Nanobody design against a fungal EthD domain-containing protein

The target, an EthD domain-containing protein from Herpotrichiellaceae: MHTTFAFLVKQPHLSTQEFITYYETKHIPMINRLAGPENQPLVYKRRYTHRDDPAFVFVTASVDASGAPVSTTTGSHGDDGATAHGSKVEAHPGNIDFDVMTEIGFADKEGKARWLAALYQGENAKLVMEDEARFIWRERTRAVVVEEFVSFG

The starting binder, a 125-residue nanobody: QVQLQESGGGLVQAGGSLRLSCAASGRTSDDYAIGWFRKAPGKEREFVAAIFLDVGVAYYADSVKGRFAFSRDNAKNTVYLQMNSLKPEDTAVYYCVAANYFFMASEDEKDWKYWGQGTQVTVSS

Predicted starting complex, target first:
């Protein structure tokens, strides 16, 4: 399995719902069409953070080495759950700095190569770039190839 | 950070060939794209070509398609740009560039974080 994650940030003028609607109903179908049925990924999942909605964002209270409250870090691991009496850390919903995590998985690197070659042939690369600019803040987008470990899956 | 070193520029007659090299050092991984921009006198920088390192997929500006091609030395962290059928209008300083890229083509110079110092290519008529 060869898996890539992309972390996309919506254009500032879009609401979260406008962003989701465009990605799901316009951009994804265009990508699938340009890639063609023989070159589809095995996994093509979008996980939206809804970072503007407090119901979707968790923060963990933290203190510094002096015991003073600090800004919360979203996505912290290994939190011991301790909260000093009388100390509070304000929630920071904006600590999550992307609007969607897109997972794209292939059986191997050759599958990814065919998918990318289809997307970048002819005029396709220009079409992809122009469409991305309509809803994605490209300058803030990041991607990483990951090594995956699974327990009981 | 990534450091890039170009080589292989020079003077060639129209119709000739050159091979540019870009050696990457520092923090490099398979999730980088390596590319080339060029700057001709009196013109703005323009995109030439790029390759995704992890899969070897390349894309090219229309003006160089069919004439320029990437290759890679897997034993070295080096990519090559083979430039064939060179024309006087290919005369420029060529810059190797790098960025962390997947799934997003870019011909915009602001999307490329790392830049080499440039190598001169001169094509005489």
């Amino acid at each position: 399995m060869h898996t890539t994650f992309a972390f996309l940030v919506k254009q500032p003028h879009l609401s979260t719902q406008e962003f989701i609607t465009y990605y799901e109903t316009k951009h994804i179908p265009m990508i699938n069409r340009l890639a063609g049925p023989e070159n589809q990924p095995l996994v093509y999942k979008r996980r939206y953070t809804h970072r503007d909605d407090p119901a979707f964002v968790f923060v963990t209270a933290s203190v510094d080495a002096s015991g003073a409250p600090v800004s919360t870090t979203t996505g912290s691991h290994g939190d011991d759950g301790a909260t000093a009496h009388g100390s509070k850390v304000e929630a920071h919903p904006g600590n999550i700095d992307f609007d969607v995590m897109t997972e794209i998985g292939f059986a191997d690197k050759e599958g990814k190569a065919r998918w990318l070659a289809a997307l970048y042939q002819g005029e396709n690369a220009k079409l992809v770039m122009e469409d991305e600019a309509r809803f994605i803040w490209r300058e803030r987008t990041r991607a990483v190839v990951v090594e995956e470990f699974v327990s009981f899956g | 950070q990534v450091q890039l070193q170009e080589s292989g520029g020079g003077l060639v007659q129209a119709g000739g060939s050159l091979r540019l090299s870009c050696a990457a050092s520092g923090r490099t991984s398979d999730d980088y794209a390596i590319g080339w921009f060029r700057k001709a006198p009196g013109k703005e920088r323009e995109f030439v070509a790029a390759i995704f390192l992890d899969v070897g997929v390349a894309y090219y500006a229309d003006s160089v398609k069919g004439r320029f091609a990437f290759s890679r030395d897997n034993a070295k962290n080096t990519v090559y740009l083979q430039m064939n059928s060179l024309k006087p209008e290919d005369t420029a300083v060529y810059y190797c560039v790098a960025a962390n890229y997947f799934f997003m083509a870019s011909e915009d110079e602001k999307d490329w974080k790392y830049w080499g110092q440039g190598t001169q290519v001169t094509v005489s008529s």

The site combined a helical face, including target K112, L116, Y120, E132 and R138, with strand residues such as T4, I104 and A143. The binder's CDR2 lay against the helical face, while CDR3 reached both helices and strands. Residues are numbered sequentially along each chain, not by an antibody scheme.

All structures and binding outcomes here were computed, with no affinity measurements behind them. Each candidate was made from, and compared with, the best design so far, called the template.

1. Substituting V to E at position 57 (CDR2) and K to I at position 110 (CDR3) gave a large predicted loss. No reliable pose emerged, and the template was kept. Binder V57 had rested on target A113, L116 and A117, and K110 had formed a salt bridge with target E139. A carboxylate probably suited that nonpolar patch poorly, though the broken ion pair may also have mattered.

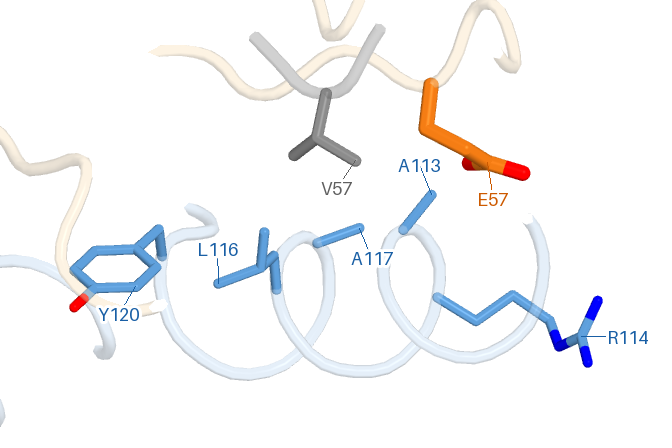
V to E at position 57 near target A113, L116 and A117, with the old side chain gray, the new one orange and target residues blue. These views use one predicted model apiece and draw its polar contacts as dashes; the text goes by what most predictions agree on, which may be fewer bonds.

2. With A to I at position 105 and K to D at position 113, both in CDR3, predicted binding was greatly improved, and this candidate became the template. Binder I105 kept its packing and backbone hydrogen bond with target Y120 but lost contact with A125 and R138. Position 113 had no steady contact before or after. Elsewhere, binder F103 reached target A6, E107 paired with target K126, and D62 no longer sat near the like-charged target E123. A favorable resettling of the binder is plausible, but neither substitution was tested alone.

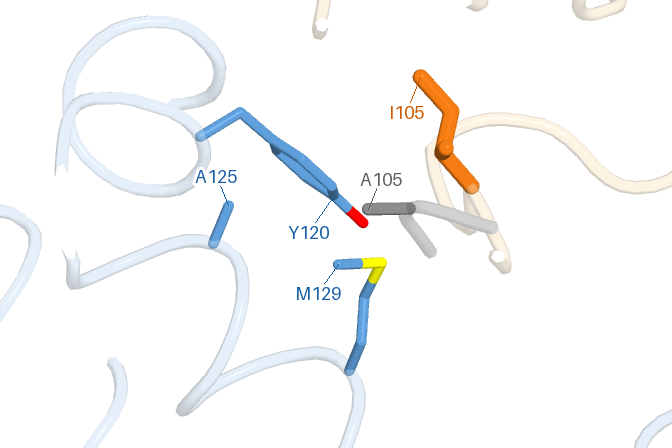
A to I at position 105, with target Y120, A125 and M129.

3. The CDR3 substitutions E to Y at position 107 and D to I at position 111 were predicted to destabilize the complex and were dropped. Both new side chains packed against the target, but binder 107 lost its salt bridge to target K126, and 111 its bridge to R138. The extra nonpolar surface apparently did not compensate.

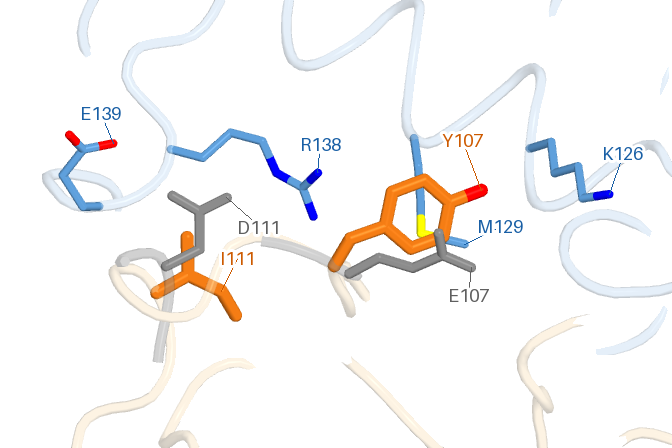
E to Y at position 107 and D to I at position 111, with target K126, M129, R138 and E139.

4. A predicted gain followed Y to S at position 101 and F to A at position 102, making this candidate the template. The two CDR3 rings had lain on target T141 and T4. Now S101 only grazed target A143, while the A102 backbone hydrogen-bonded to target K112, and binder N100 made a main-chain hydrogen bond with A143. Removing bulk may have let the loop approach the target strand more closely.

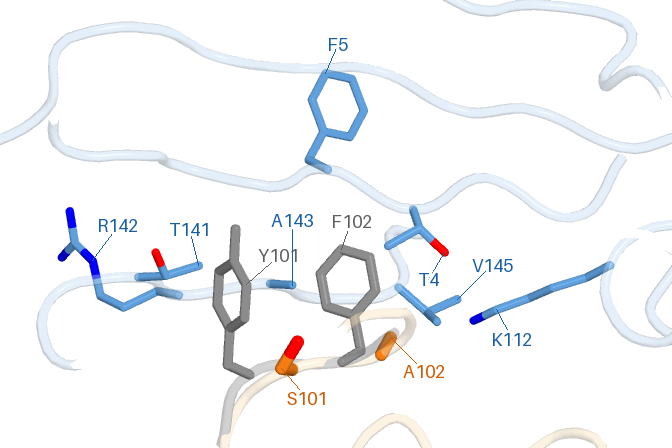
Y to S at position 101 and F to A at position 102, with target T4, K112, T141 and A143.

5. Predicted binding was sharply reduced by F to P at position 52 and V to I at position 57, so the template stood. The binder could not be placed with confidence. In CDR2, F52 had covered target L116 and Y120, beside the patch held by V57. Proline removes both the ring and a backbone NH, which may have outweighed the modest enlargement at 57.

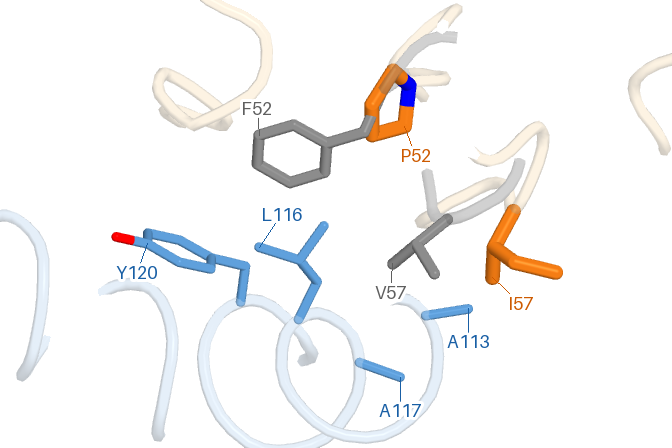
F to P at position 52 and V to I at position 57, with target A113, L116, A117 and Y120.

6. Introducing M to R at position 104 and S to R at position 106 brought a predicted loss, and neither was kept. Binder M104 had packed against target E132, I136 and R138, and S106 had hydrogen-bonded to R138. Both CDR3 arginines formed salt bridges with target E132, but R106 sat near the positive R138, and the backbone bonds of binder N100 and A102 disappeared. Those costs seemingly exceeded the benefit.

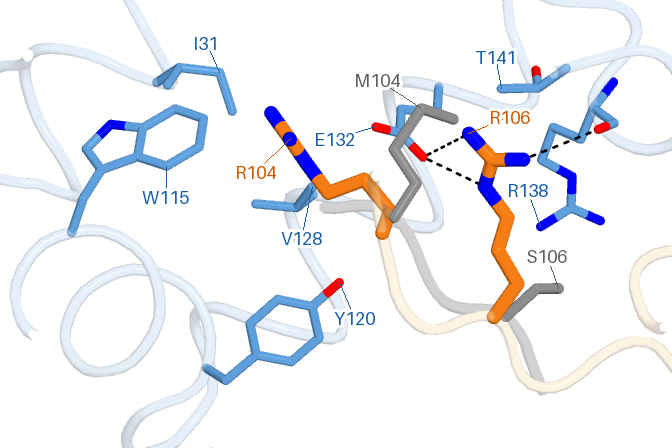
M to R at position 104 and S to R at position 106, with target Y120, E132 and R138.

7. The CDR2 pair V to L at position 57 and Y to F at position 59 was predicted to destabilize the complex severely and was discarded. No dependable pose remained. Binder Y59 had lain across target Y120, A125 and M129. Both substitutions are conservative, suggesting that the shape of V57, the hydroxyl of Y59 or both were important.

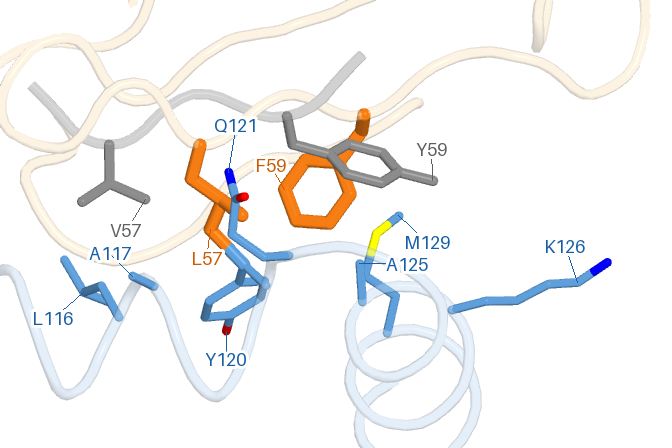
V to L at position 57 and Y to F at position 59, with target L116, A117, Y120 and M129.

8. For F to L at position 52 with Y to W at position 59, the predicted loss was large, and the template stayed. The modelled placement was too uncertain to read contacts from. Both original binder rings had touched target Y120, so shrinking one and enlarging the other may have spoiled the fit around it.

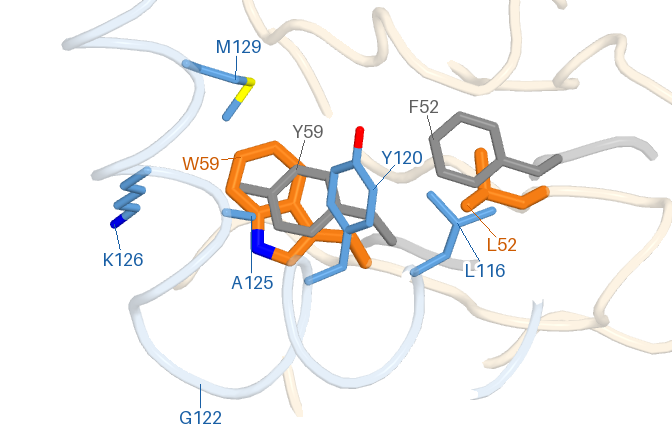
F to L at position 52 and Y to W at position 59, with target L116, Y120 and M129.

9. Predicted binding was reduced with F to M at position 52 and E to D at position 107, which were not retained. Binder M52 still touched target L116 and Y120, but Y59 slipped off Y120. The shorter D107 kept its contact with target M129 while losing the K126 salt bridge. Keeping the same chemical class was apparently not enough.

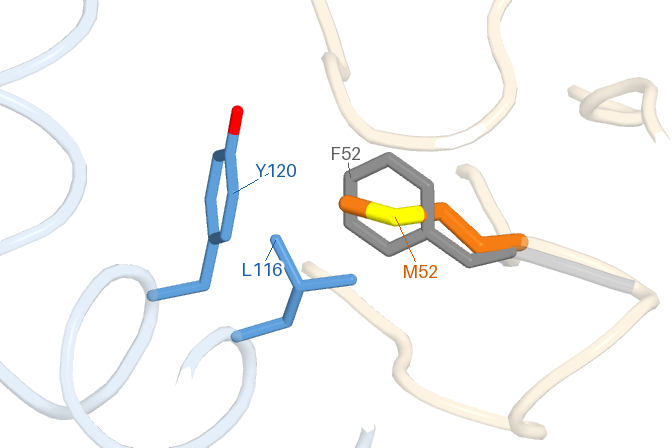
F to M at position 52, with target L116 and Y120.

10. Lengthening two side chains, D to E at position 30 (CDR1) and V to L at position 55 (CDR2), produced a predicted loss and left the template in place. Binder residue 30 traded a salt bridge with target K109 for a hydrogen bond to H2, while L55 kept the valine's partners, target K109, K112 and A113. Binder D54 lost its salt bridge to K112 and N100 its bond to A143, hinting at an unfavorable shift.

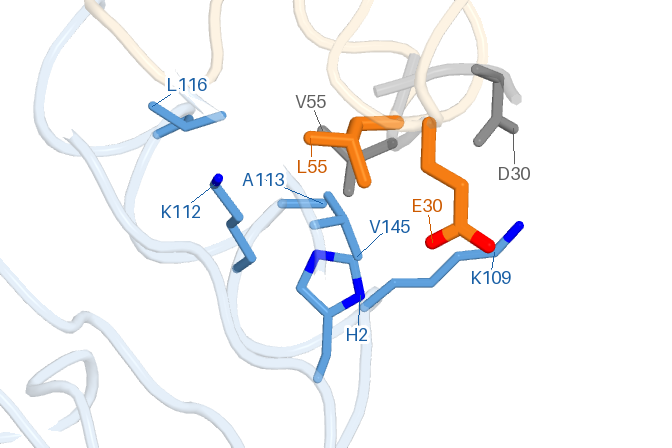
D to E at position 30 and V to L at position 55, with target H2, K109, K112 and A113.

11. The substitutions D to Y at position 31 (CDR1) and F to V at position 52 reduced predicted binding and were set aside. Binder D31 had touched target V145, but tyrosine found no stable partner. V52 reached target L116 but not Y120. Binder V57 and M104 picked up contacts with Y120, perhaps a poor replacement for the ring.

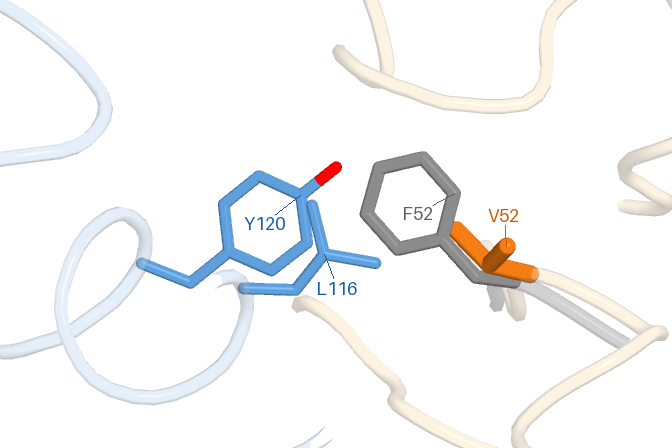
F to V at position 52, with target L116 and Y120.

12. With F to R at position 52 and Y to K at position 59, predicted binding fell steeply, and the candidate was rejected. It had no credible pose. Flexible, charged side chains were probably ill suited to the largely nonpolar surface of target L116, Y120, A125 and M129 that the rings had covered.

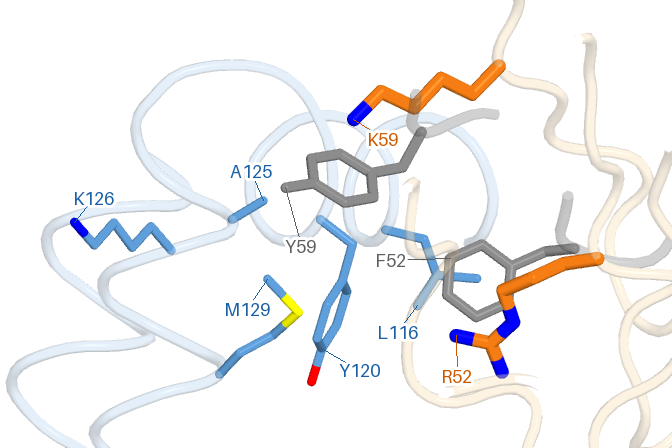
F to R at position 52 and Y to K at position 59, with target L116, Y120, A125 and M129.

13. In CDR1, D to S at position 31 and A to T at position 33 were predicted to stabilize the complex, and both entered the template. Binder S31 packed on target V144 and hydrogen-bonded to the V145 backbone, while D54 gained contact with V145. Position 33 had no lasting target contact either way. A small hydroxyl side chain plausibly suited this strand, although an indirect effect of T33 cannot be excluded.

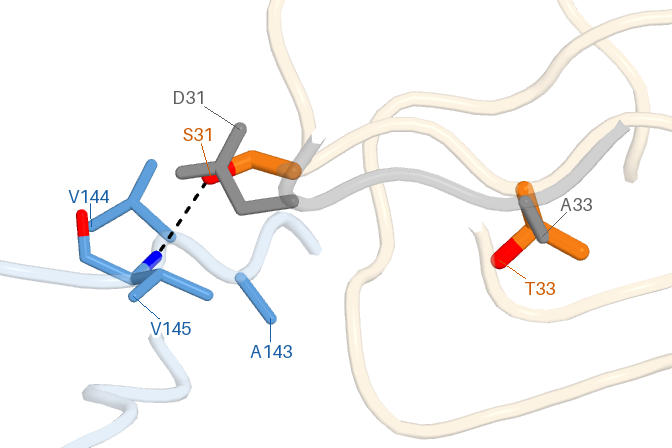
D to S at position 31 and A to T at position 33, with target A143, V144 and V145.

14. A predicted loss came from A to W at position 102 and F to W at position 103, so the template was retained. Binder W102 packed broadly, including on target T4, I104 and W115, but lost the backbone bond to K112. W103 kept target A6 and L8 while giving up I104 and A143. Hydrogen bonds from binder S31 and D54 also vanished, suggesting that the bulk displaced neighboring loops.

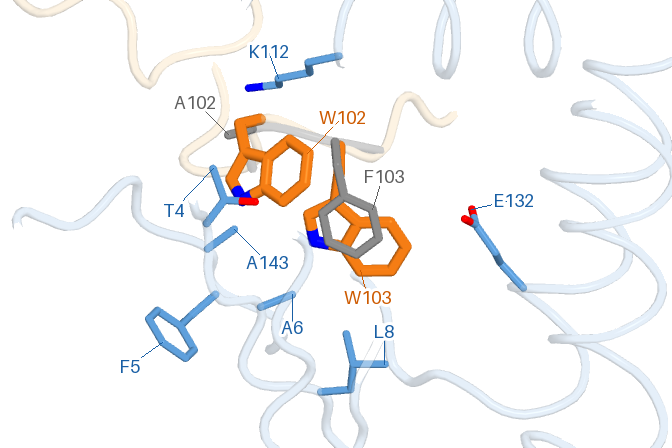
A to W at position 102 and F to W at position 103, with target T4, A6, L8 and K112.

15. Predicted binding was essentially unchanged by D to Y at position 111 and D to P at position 113, and the template stood. Binder Y111 still leaned on target R138 but lost a hydrogen bond to the E139 backbone. P113 gave up the salt bridge that D113 had by then formed with target R142. These polar contacts appeared dispensable.

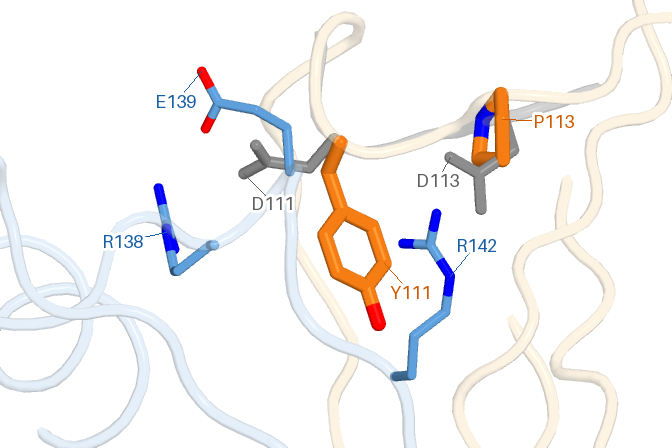
D to Y at position 111 and D to P at position 113, with target R138, E139 and R142.

16. Substituting M to D at position 104 and S to E at position 106 caused a large predicted loss, and both were dropped. Each acid formed a salt bridge with target R138 but also sat near target E132, and binder 104 lost its packing on target T141. Candidate 6 had met the mirror-image difficulty: with opposite charges so close on the target, attracting one probably meant repelling the other.

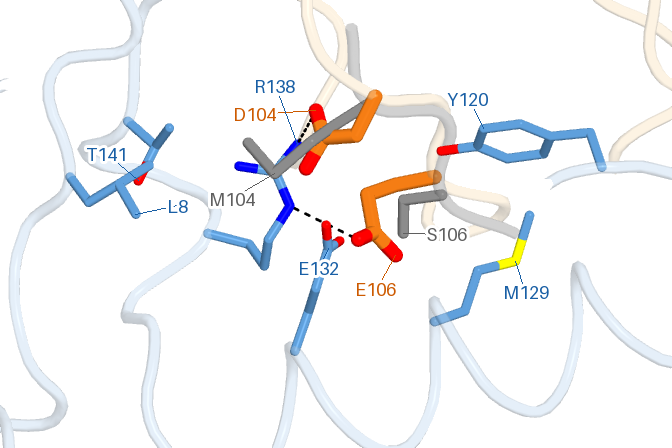
M to D at position 104 and S to E at position 106, with target E132, R138 and T141.

17. The pair V to T at position 55 and D to K at position 113 made no appreciable difference to predicted binding and was not adopted. Binder T55, similar in shape to valine, kept target K112 and A113 and exchanged K109 for L116. Binder K113 lost the salt bridge to target R142, again without evident cost.

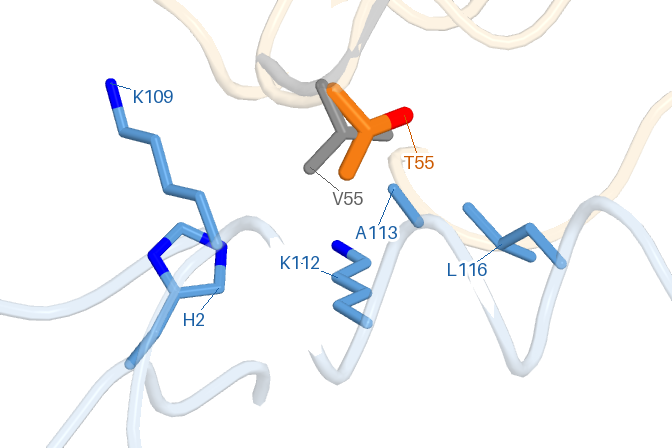
V to T at position 55, with target K109, K112, A113 and L116.

18. With S to T at position 106 and D to H at position 111, predicted binding stayed about level, as the template did not change meaningfully in strength, and neither was kept. Binder T106 packed on target R138, which serine had only brushed, and H111 hydrogen-bonded to the backbone of R138 instead of E139. Binder E107 lost its contacts with target K126 and M129, so these were apparently not essential.

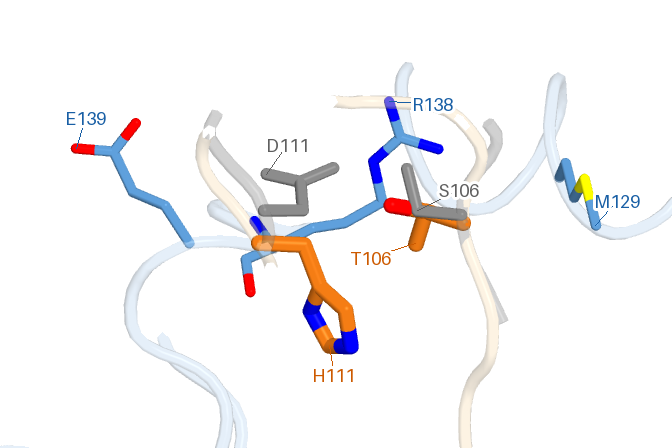
S to T at position 106 and D to H at position 111, with target M129, R138 and E139.

The best design was candidate 13, which also carried the substitutions of candidates 2 and 4. It had a confidently modelled interface and a large predicted gain over the start.

Its sequence: QVQLQESGGGLVQAGGSLRLSCAASGRTSDSYTIGWFRKAPGKEREFVAAIFLDVGVAYYADSVKGRFAFSRDNAKNTVYLQMNSLKPEDTAVYYCVAANSAFMISEDEKDWDYWGQGTQVTVSS

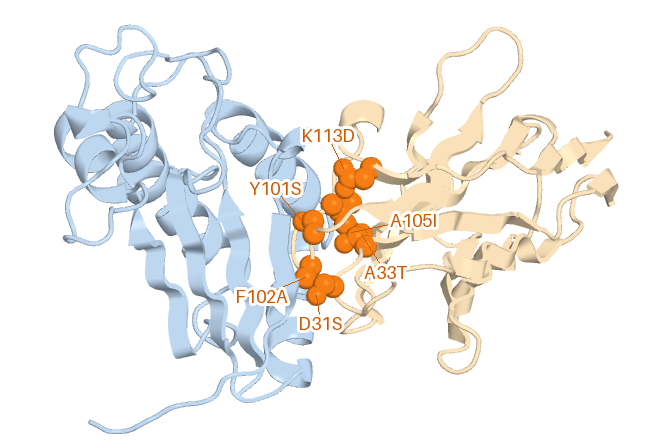
The final complex, with the target pale blue, the binder pale orange and side chains that differ from the start as orange spheres.

The predictions favor a closely fitted CDR2, with binder F52, V57 and Y59 covering the target surface from A113 through L116 and Y120 to M129. Every candidate that altered one of these fared worse, though always with a second substitution present. Alongside them, V or T served at binder 55, and D54 paired with target K112.

At the target strands, the predictions favor small residues at binder 31, 101 and 102, which seem to permit hydrogen bonds to the backbone of target A143 and V145, with F103 packed against A6, L8 and I104. They also favor I105 against target Y120 and uncharged side chains at binder 104 and 106, near target E132 and R138. Binder 111 and 113 appeared more tolerant. The changes to avoid, on these predictions, are reshaping or charging the nonpolar CDR2 contacts, crowding the strands with large rings, and placing charges between target E132 and R138.